# Fitting an antibody to a Rhodococcus DUF6197 protein

A helical tyrosine stands out on the target, a DUF6197 family protein from Rhodococcus, and the starting antibody Fv gathers light-chain side chains around its ring.

Target sequence: MSEVSNVLNRAADLLEQDGWGQGKLRNSATGCRCALGAINDATNDCMKGPAAPRAYEVWSAAEDALSAEIGFDNIPHWNDALGRTATEVIAALRNAAKDAE

Starting design: VH: QVQLVQSGGEVKKPGASVKVSCKASGYTFTNYLISWVRQAPGQGLEWMGWIDPYYGETNYEQKFQGRVTMTTDTSTGTAYMELRSLTSDDTAVYYCARGLSRNYFPPPGGNMDVWGQGTTVTVSS VL: DIQLTQSPDSLAVSLGERATINCKSSQSYDEDNPWSSTRAWYQQKPGQPPKLLIYWFSLRASGVPDRFSGSGSGTDFTLTISSLQAEDVAVYYCQQTYQDQVTFGGGTKVDIK

This is the structural model for those sequences.
């Protein structure tokens, strides 16, 4: 399992565990995150210790993998689209993770 | 091709306000934070705050809280910084700067890869 | 609040020699939570805006020559210019981002000896 795949799966886990949201990267009162906020926090969770110097590179690759999956470069705009659902966002993260394996 | 072009220099009296503009081009404006940094004559760099152009969220340095307002106009790709209740201590060059990545969450968005040319604000009686 | 103490205030180095600039932070880099902080270095020449040299602790920005390197751990981090060139005469600033706050060091003026 690649580091990028681990980050994307962890981001999906965070949305399942803590909730998905729109309009903010992370809502500190509720713990809800948008897709990009989830990738940011997942990178922090996965890239601790000896791997920390590569965190930016892994984060960038995770962001690019999600953009490729959704066919759209602006992840916050895609996340905040009218009618977007948590299920859809979580599935996109899981699919991007599978493609990054 | 990525650039930030700022409004021209200004001379203000104490107690006035100044609003500096920063027009972005060559990239997707809402994908990156915009920070504002000032530099008094002969002095170092002083971070003032950032704005997230997509969500409209701001984060101001403590000393400017209550005196500064940062806004954006996403239709024109322009960021604004307004500083109120000016004193002579506010005489400086004011820069806008873009965060390094498409990630407009603070880290690494505090690492500023593209800078405007600077706007000189002079506060004198 | 994070404080950055940059040293020395000025440095004169012969062409082709190594220049080392130090920065000490009141807040340690947290290896277990790297997303909570970053470190960077900037170069500024008279009448110009700052230019990013090093970001995310040690990554060189686009177009920055290999002679520039960043390193450090804990509270201390450094910028090294392995072989000083004439065009490297400038003021250098360290920067740390921690929990949404950005702090700059006081600057180091580098001149040719």

This is target Tyr56, met by VL Tyr55, Trp56 and Leu59. VH and VL denote the binder's heavy and light chains, each numbered sequentially. All structures and effects on binding here come from computation, not measurement.

## 1. VH Pro108Leu

What does VH Pro108Leu do in CDR-H3? It is predicted to improve binding and becomes the running best. Proline has no lasting target contact, whereas leucine rests against target Trp59, plausibly covering hydrophobic surface. VH Asn103 also gains a hydrogen bond to the target's Ile75 backbone.

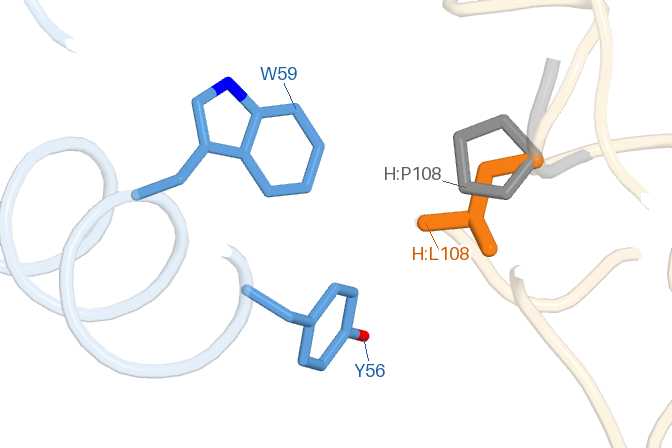
VH Pro108Leu, with the old side chain gray, the new one orange, and target Tyr56 and Trp59 blue. Each close-up shows one of several predicted models, with close polar atoms joined by dashes; the description keeps to bonds found in a majority of the models.

## 2. VH Asn31Thr, Tyr55Met and Asn103Gly

How do VH Asn31Thr, Tyr55Met and Asn103Gly fare together? Predicted binding is essentially unchanged, and they are not kept. The first two positions lose only glancing contacts, but glycine gives up hydrogen bonds to target Glu63 and Ile75. Gains elsewhere, including a salt bridge from VH Arg102 to target Asp73, may compensate.

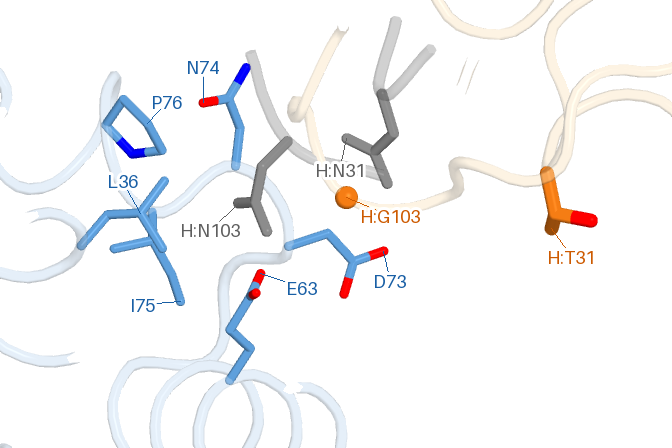
VH Asn103Gly and Asn31Thr with target Glu63, Asn74 and Ile75.

## 3. VL Gln101Thr

Does VL Gln101Thr matter in CDR-L3? It is predicted to be harmless, and the running best stays. Neither side chain steadily touches the target.

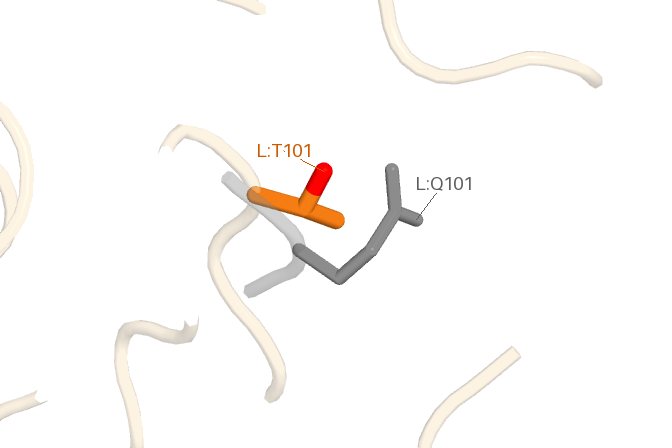
VL Gln101Thr, with no target residue close enough to draw.

## 4. VL Pro34Ala

What follows from VL Pro34Ala in CDR-L1? The variant ranks worse. Both residues lie against target Pro50, but packing on target Leu25 and Ala51 is lost elsewhere. Small, flexible alanine may support the loop less well.

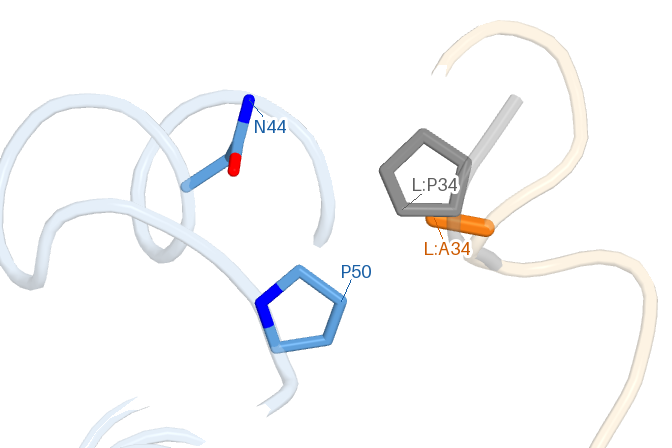
VL Pro34Ala with target Asn44 and Pro50.

## 5. VH Asn103Tyr

How does VH Asn103Tyr fare in CDR-H3? It ranks about the same and is not kept. Tyrosine trades the hydrogen bond to target Glu63 for broader packing, including target Leu36 and Ile75. The binder shifts and loses packing elsewhere, which may cancel the gain.

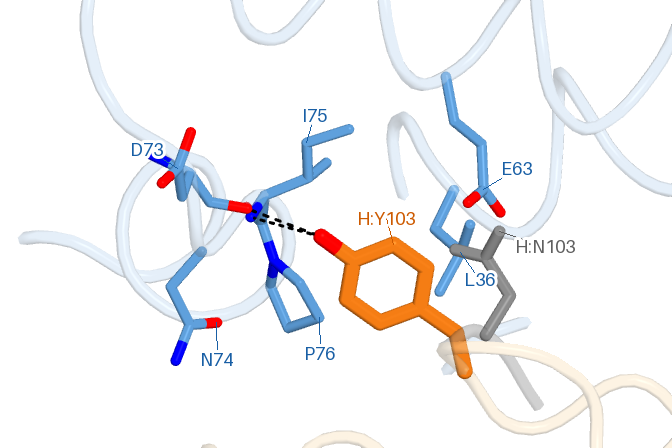
VH Asn103Tyr with target Leu36, Glu63, Ile75 and Pro76.

## 6. VH Arg102His, VL Trp35Tyr and VL Tyr55Phe

What happens when VH Arg102His joins VL Trp35Tyr and Tyr55Phe? Predicted binding is reduced. In the running best, the arginine forms salt bridges with target Glu63 and Asp64, the tryptophan lies against target Asn40, Asn44 and Trp59, and the tyrosine meets target Tyr56. The variant cannot be placed reliably, and no single change can be blamed.

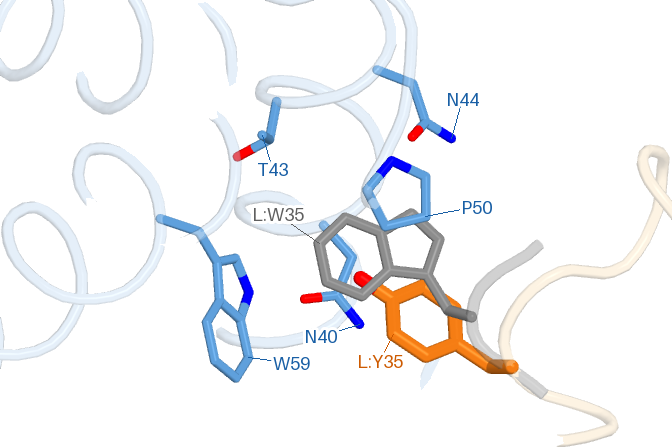
VL Trp35Tyr, overlaid on the earlier pose, with target Asn40, Asn44 and Trp59.

## 7. VL Leu59Glu

What does VL Leu59Glu do in CDR-L2? It is predicted to impair binding. Leucine sits against target Tyr56, and a charged carboxylate probably suits that ring poorly, though the variant's placement is uncertain.

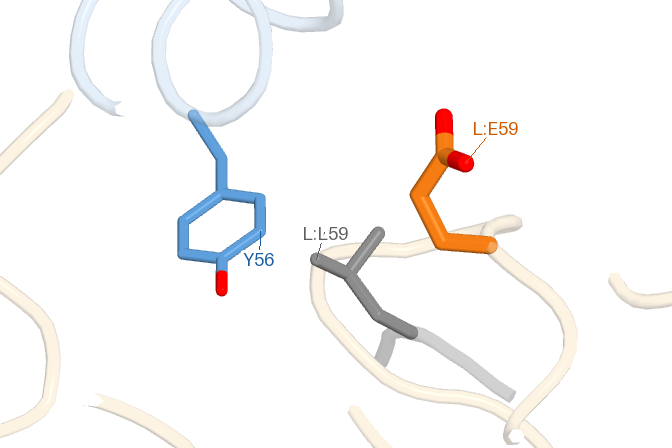
VL Leu59Glu with target Tyr56.

## 8. VL Tyr55Trp

How does the framework change VL Tyr55Trp turn out? This variant is expected to be a weaker binder. Either ring contacts target Tyr56, but VH Asn103 loses its hydrogen bond to the target's Ile75 backbone. The extra bulk may disturb the wider fit.

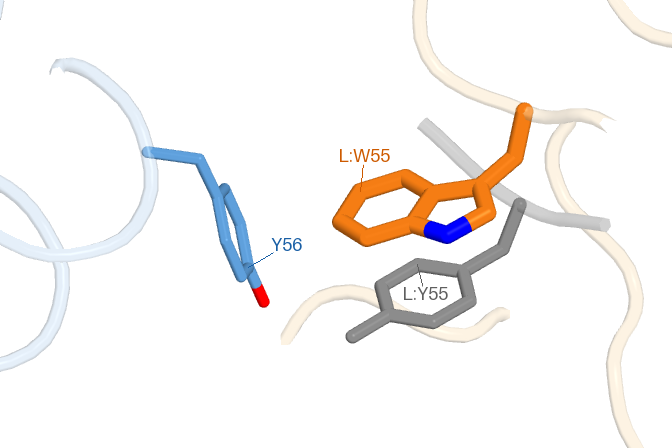
VL Tyr55Trp with target Tyr56.

## 9. VH Asn103Asp

What is the effect of VH Asn103Asp? The variant ranks far worse, with no dependable pose. Asparagine hydrogen-bonds to target Glu63 and the Ile75 backbone. Since tyrosine is tolerated here, as is glycine in combination, repulsion from target Glu63 is a likelier cause than lost bonds alone.

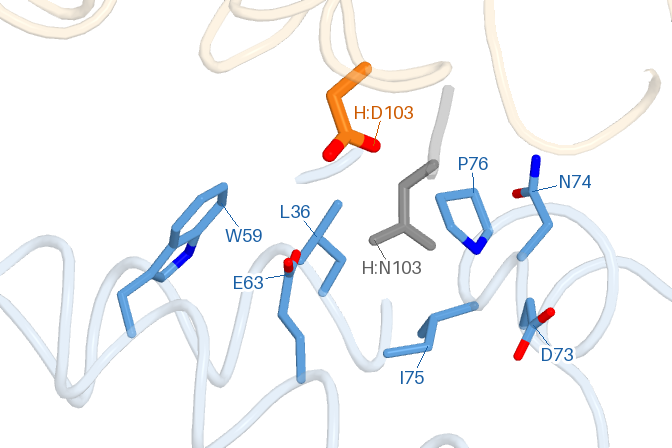
VH Asn103Asp, overlaid on the earlier pose, with target Glu63, Asp73 and Ile75.

## 10. VH Tyr104Phe, VL Tyr29Phe and VL Trp35Arg

How does VH Tyr104Phe combine with VL Tyr29Phe and Trp35Arg? The set is predicted to be harmful. Both tyrosines only graze the target, whereas the tryptophan packs broadly and hydrogen-bonds to target Asn44. Its replacement is the natural suspect, but the change is not isolated and the new contacts are uncertain.

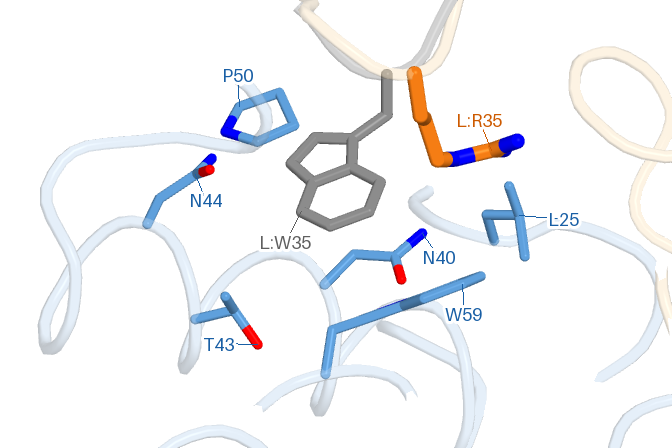
VL Trp35Arg, overlaid on the earlier pose, with target Asn40, Asn44 and Trp59.

## 11. VL Tyr29Thr

What comes of VL Tyr29Thr in CDR-L1? Predicted binding is improved, and the change joins the running best. Tyrosine brushes target Pro50, while threonine has no lasting contact. VH Asn31, Arg102 and Tyr104 gain backbone hydrogen bonds to target Asn74, suggesting an indirect benefit.

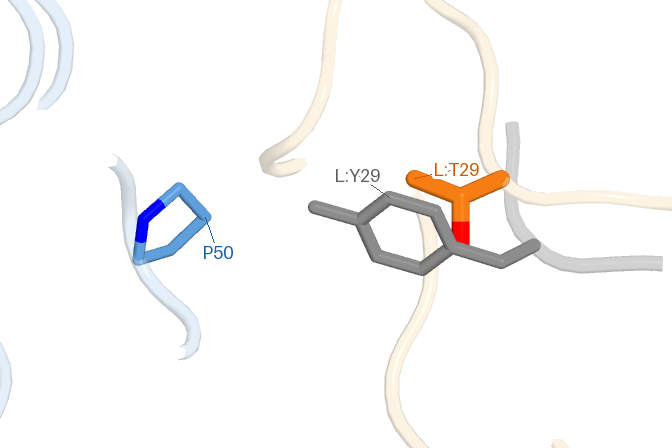
VL Tyr29Thr with target Pro50.

## 12. VH Leu33His

Does VH Leu33His matter in CDR-H1? Predicted binding is sharply reduced. Neither residue steadily touches the target, so direct contacts do not explain this. Hydrogen bonds from VH Asn31 to target Asn74 and from VH Asp52 to target His77 disappear, hinting at disturbed loops.

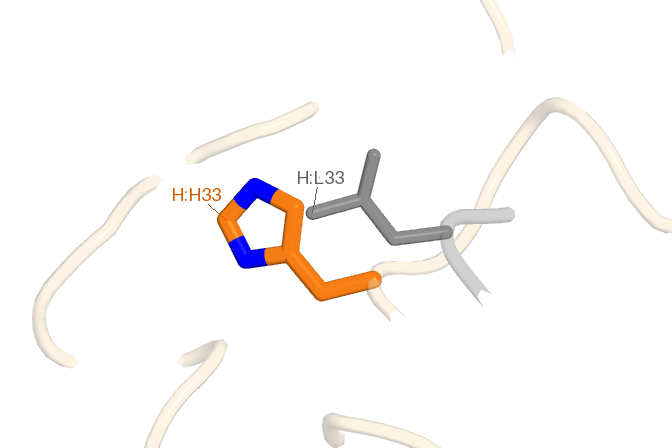
VH Leu33His, with no target residue close enough to draw.

## 13. VL Leu59Ile

How does the isomer swap VL Leu59Ile fare? It ranks far worse. Isoleucine keeps target Tyr56 and adds Pro53, so local packing offers no explanation. The cost may lie in VH, which loses hydrogen bonds to target Asp73, Asn74 and His77.

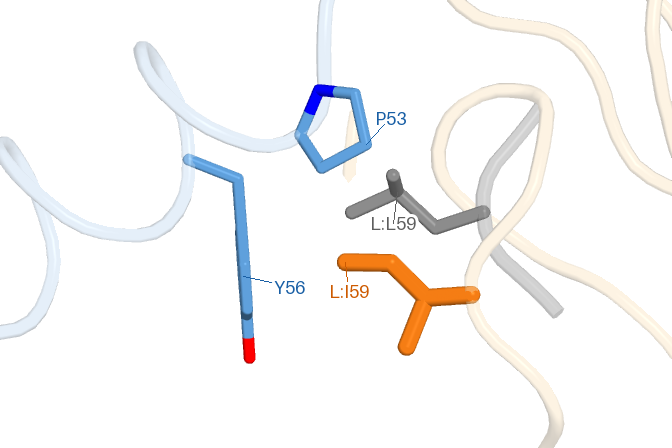
VL Leu59Ile with target Pro53 and Tyr56.

## 14. VH Arg102Leu

What does VH Arg102Leu do in CDR-H3? The variant is expected to be a much weaker binder. Arginine forms a salt bridge with target Asp64 and hydrogen bonds with target Ser67, Asp73 and Asn74. Leucine merely skims target Glu63, and the binder shifts. An uncharged, greasy side chain appears ill suited to this acidic patch.

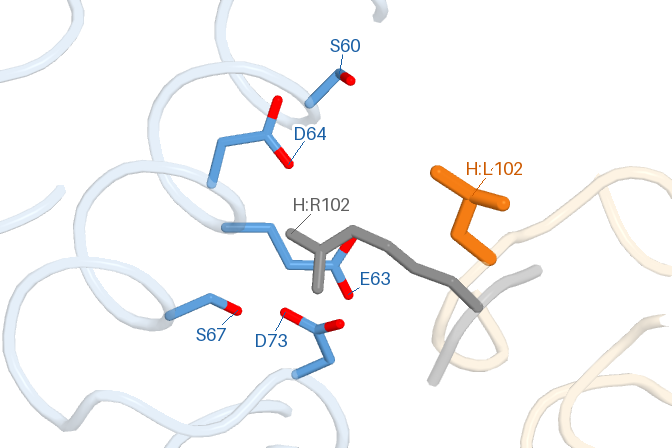
VH Arg102Leu with target Glu63, Asp64, Ser67 and Asp73.

## 15. VL Pro34Ile

What follows from VL Pro34Ile? Predicted binding is about unchanged, so the running best stays. The binder shifts, and this position leaves target Pro50 for Thr43, Asn44 and Lys48, adding a backbone hydrogen bond to target Asn44. Lost VH contacts with target Phe72 and His77 may offset this.

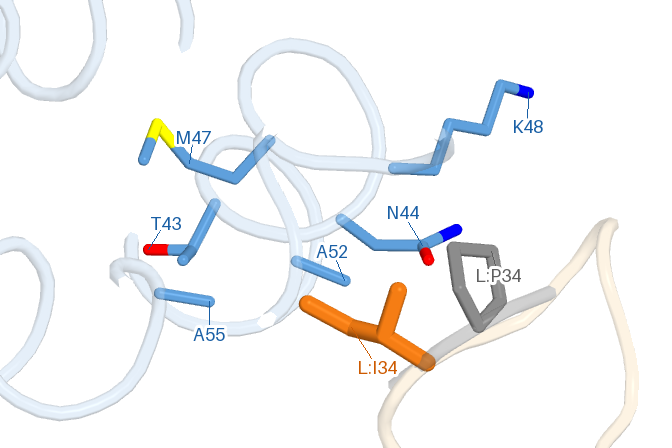
VL Pro34Ile with target Thr43, Asn44 and Lys48.

## 16. VH Leu33His, VL Pro34Ile and VL Leu59Ile

What happens when VH Leu33His, VL Pro34Ile and VL Leu59Ile come together? The combination ranks better and becomes the running best, although singly one is neutral and two rank far worse.

In a shifted pose, VL Ile34 again exchanges target Pro50 for Thr43, Asn44 and Lys48. VL Ile59 reaches target Glu57 as well as Tyr56, while VH His33 still lacks a steady contact. VH Leu100 gains packing against target Tyr56, and VH Arg102 a salt bridge with target Glu63. The new pose may depend less on the VH hydrogen bonds that the single changes disrupt.

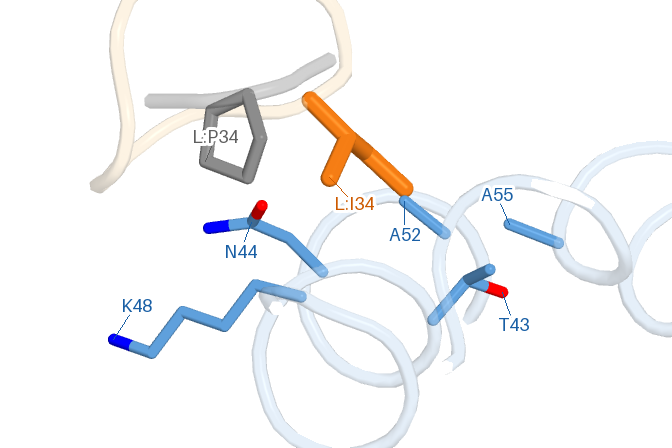
VL Pro34Ile with target Thr43, Asn44, Lys48 and Ala52.

## 17. VH Gly99Pro, VH Arg102Lys and VL Asp32Ser

How do VH Gly99Pro, VH Arg102Lys and VL Asp32Ser fare? Together they are predicted to impair binding. Lysine keeps the salt bridge to target Asp73 but loses those to Glu63 and Asp64. VL Ser32 retains the backbone hydrogen bond to target Asn44, and VH position 99 has no steady contact either way. Lysine's narrower bonding may be responsible, though proline could also distort CDR-H3.

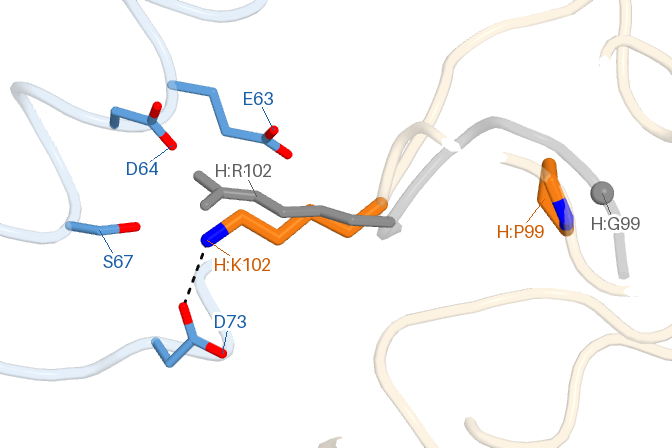
VH Arg102Lys and Gly99Pro with target Glu63, Asp64, Ser67 and Asp73.

## What the target wants

Variant 16 is the overall best, carrying VH Leu33His and Pro108Leu with VL Tyr29Thr, Pro34Ile and Leu59Ile. It ranks far better than the start, and its interface is predicted with moderate confidence.

Final design: VH: QVQLVQSGGEVKKPGASVKVSCKASGYTFTNYHISWVRQAPGQGLEWMGWIDPYYGETNYEQKFQGRVTMTTDTSTGTAYMELRSLTSDDTAVYYCARGLSRNYFPPLGGNMDVWGQGTTVTVSS VL: DIQLTQSPDSLAVSLGERATINCKSSQSTDEDNIWSSTRAWYQQKPGQPPKLLIYWFSIRASGVPDRFSGSGSGTDFTLTISSLQAEDVAVYYCQQTYQDQVTFGGGTKVDIK

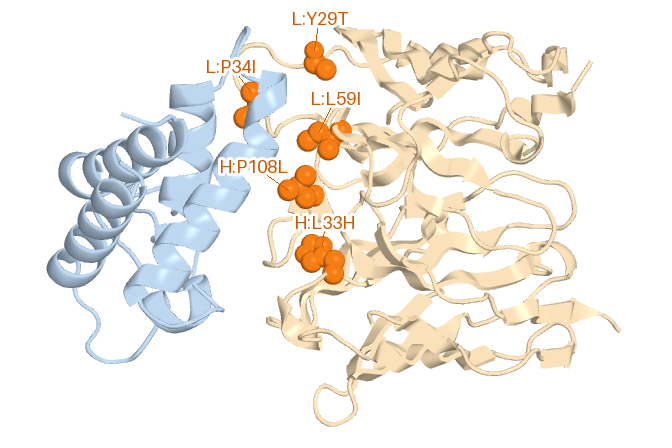
The final complex, with the target pale blue, the binder pale orange and the changed side chains as orange spheres.

The predictions favor aromatic and aliphatic cover for target Tyr56 and Trp59, supplied by VH Leu100, Phe105 and Leu108 and by VL Trp35, Tyr55, Trp56 and Ile59. At target Glu63, Asp64 and Asp73, they favor arginine at VH 102 beside an uncharged residue at VH 103. In CDR-L1 they prefer threonine to tyrosine at VL 29, and proline or isoleucine to alanine at VL 34.

They argue against acids at VH 103 or VL 59, tryptophan at VL 55, replacing VH Arg102 and, less certainly, replacing VL Trp35. VH His33 and VL Ile59 are predicted to be helpful only as a set with VL Ile34, so each is best judged alongside the changes that accompany it.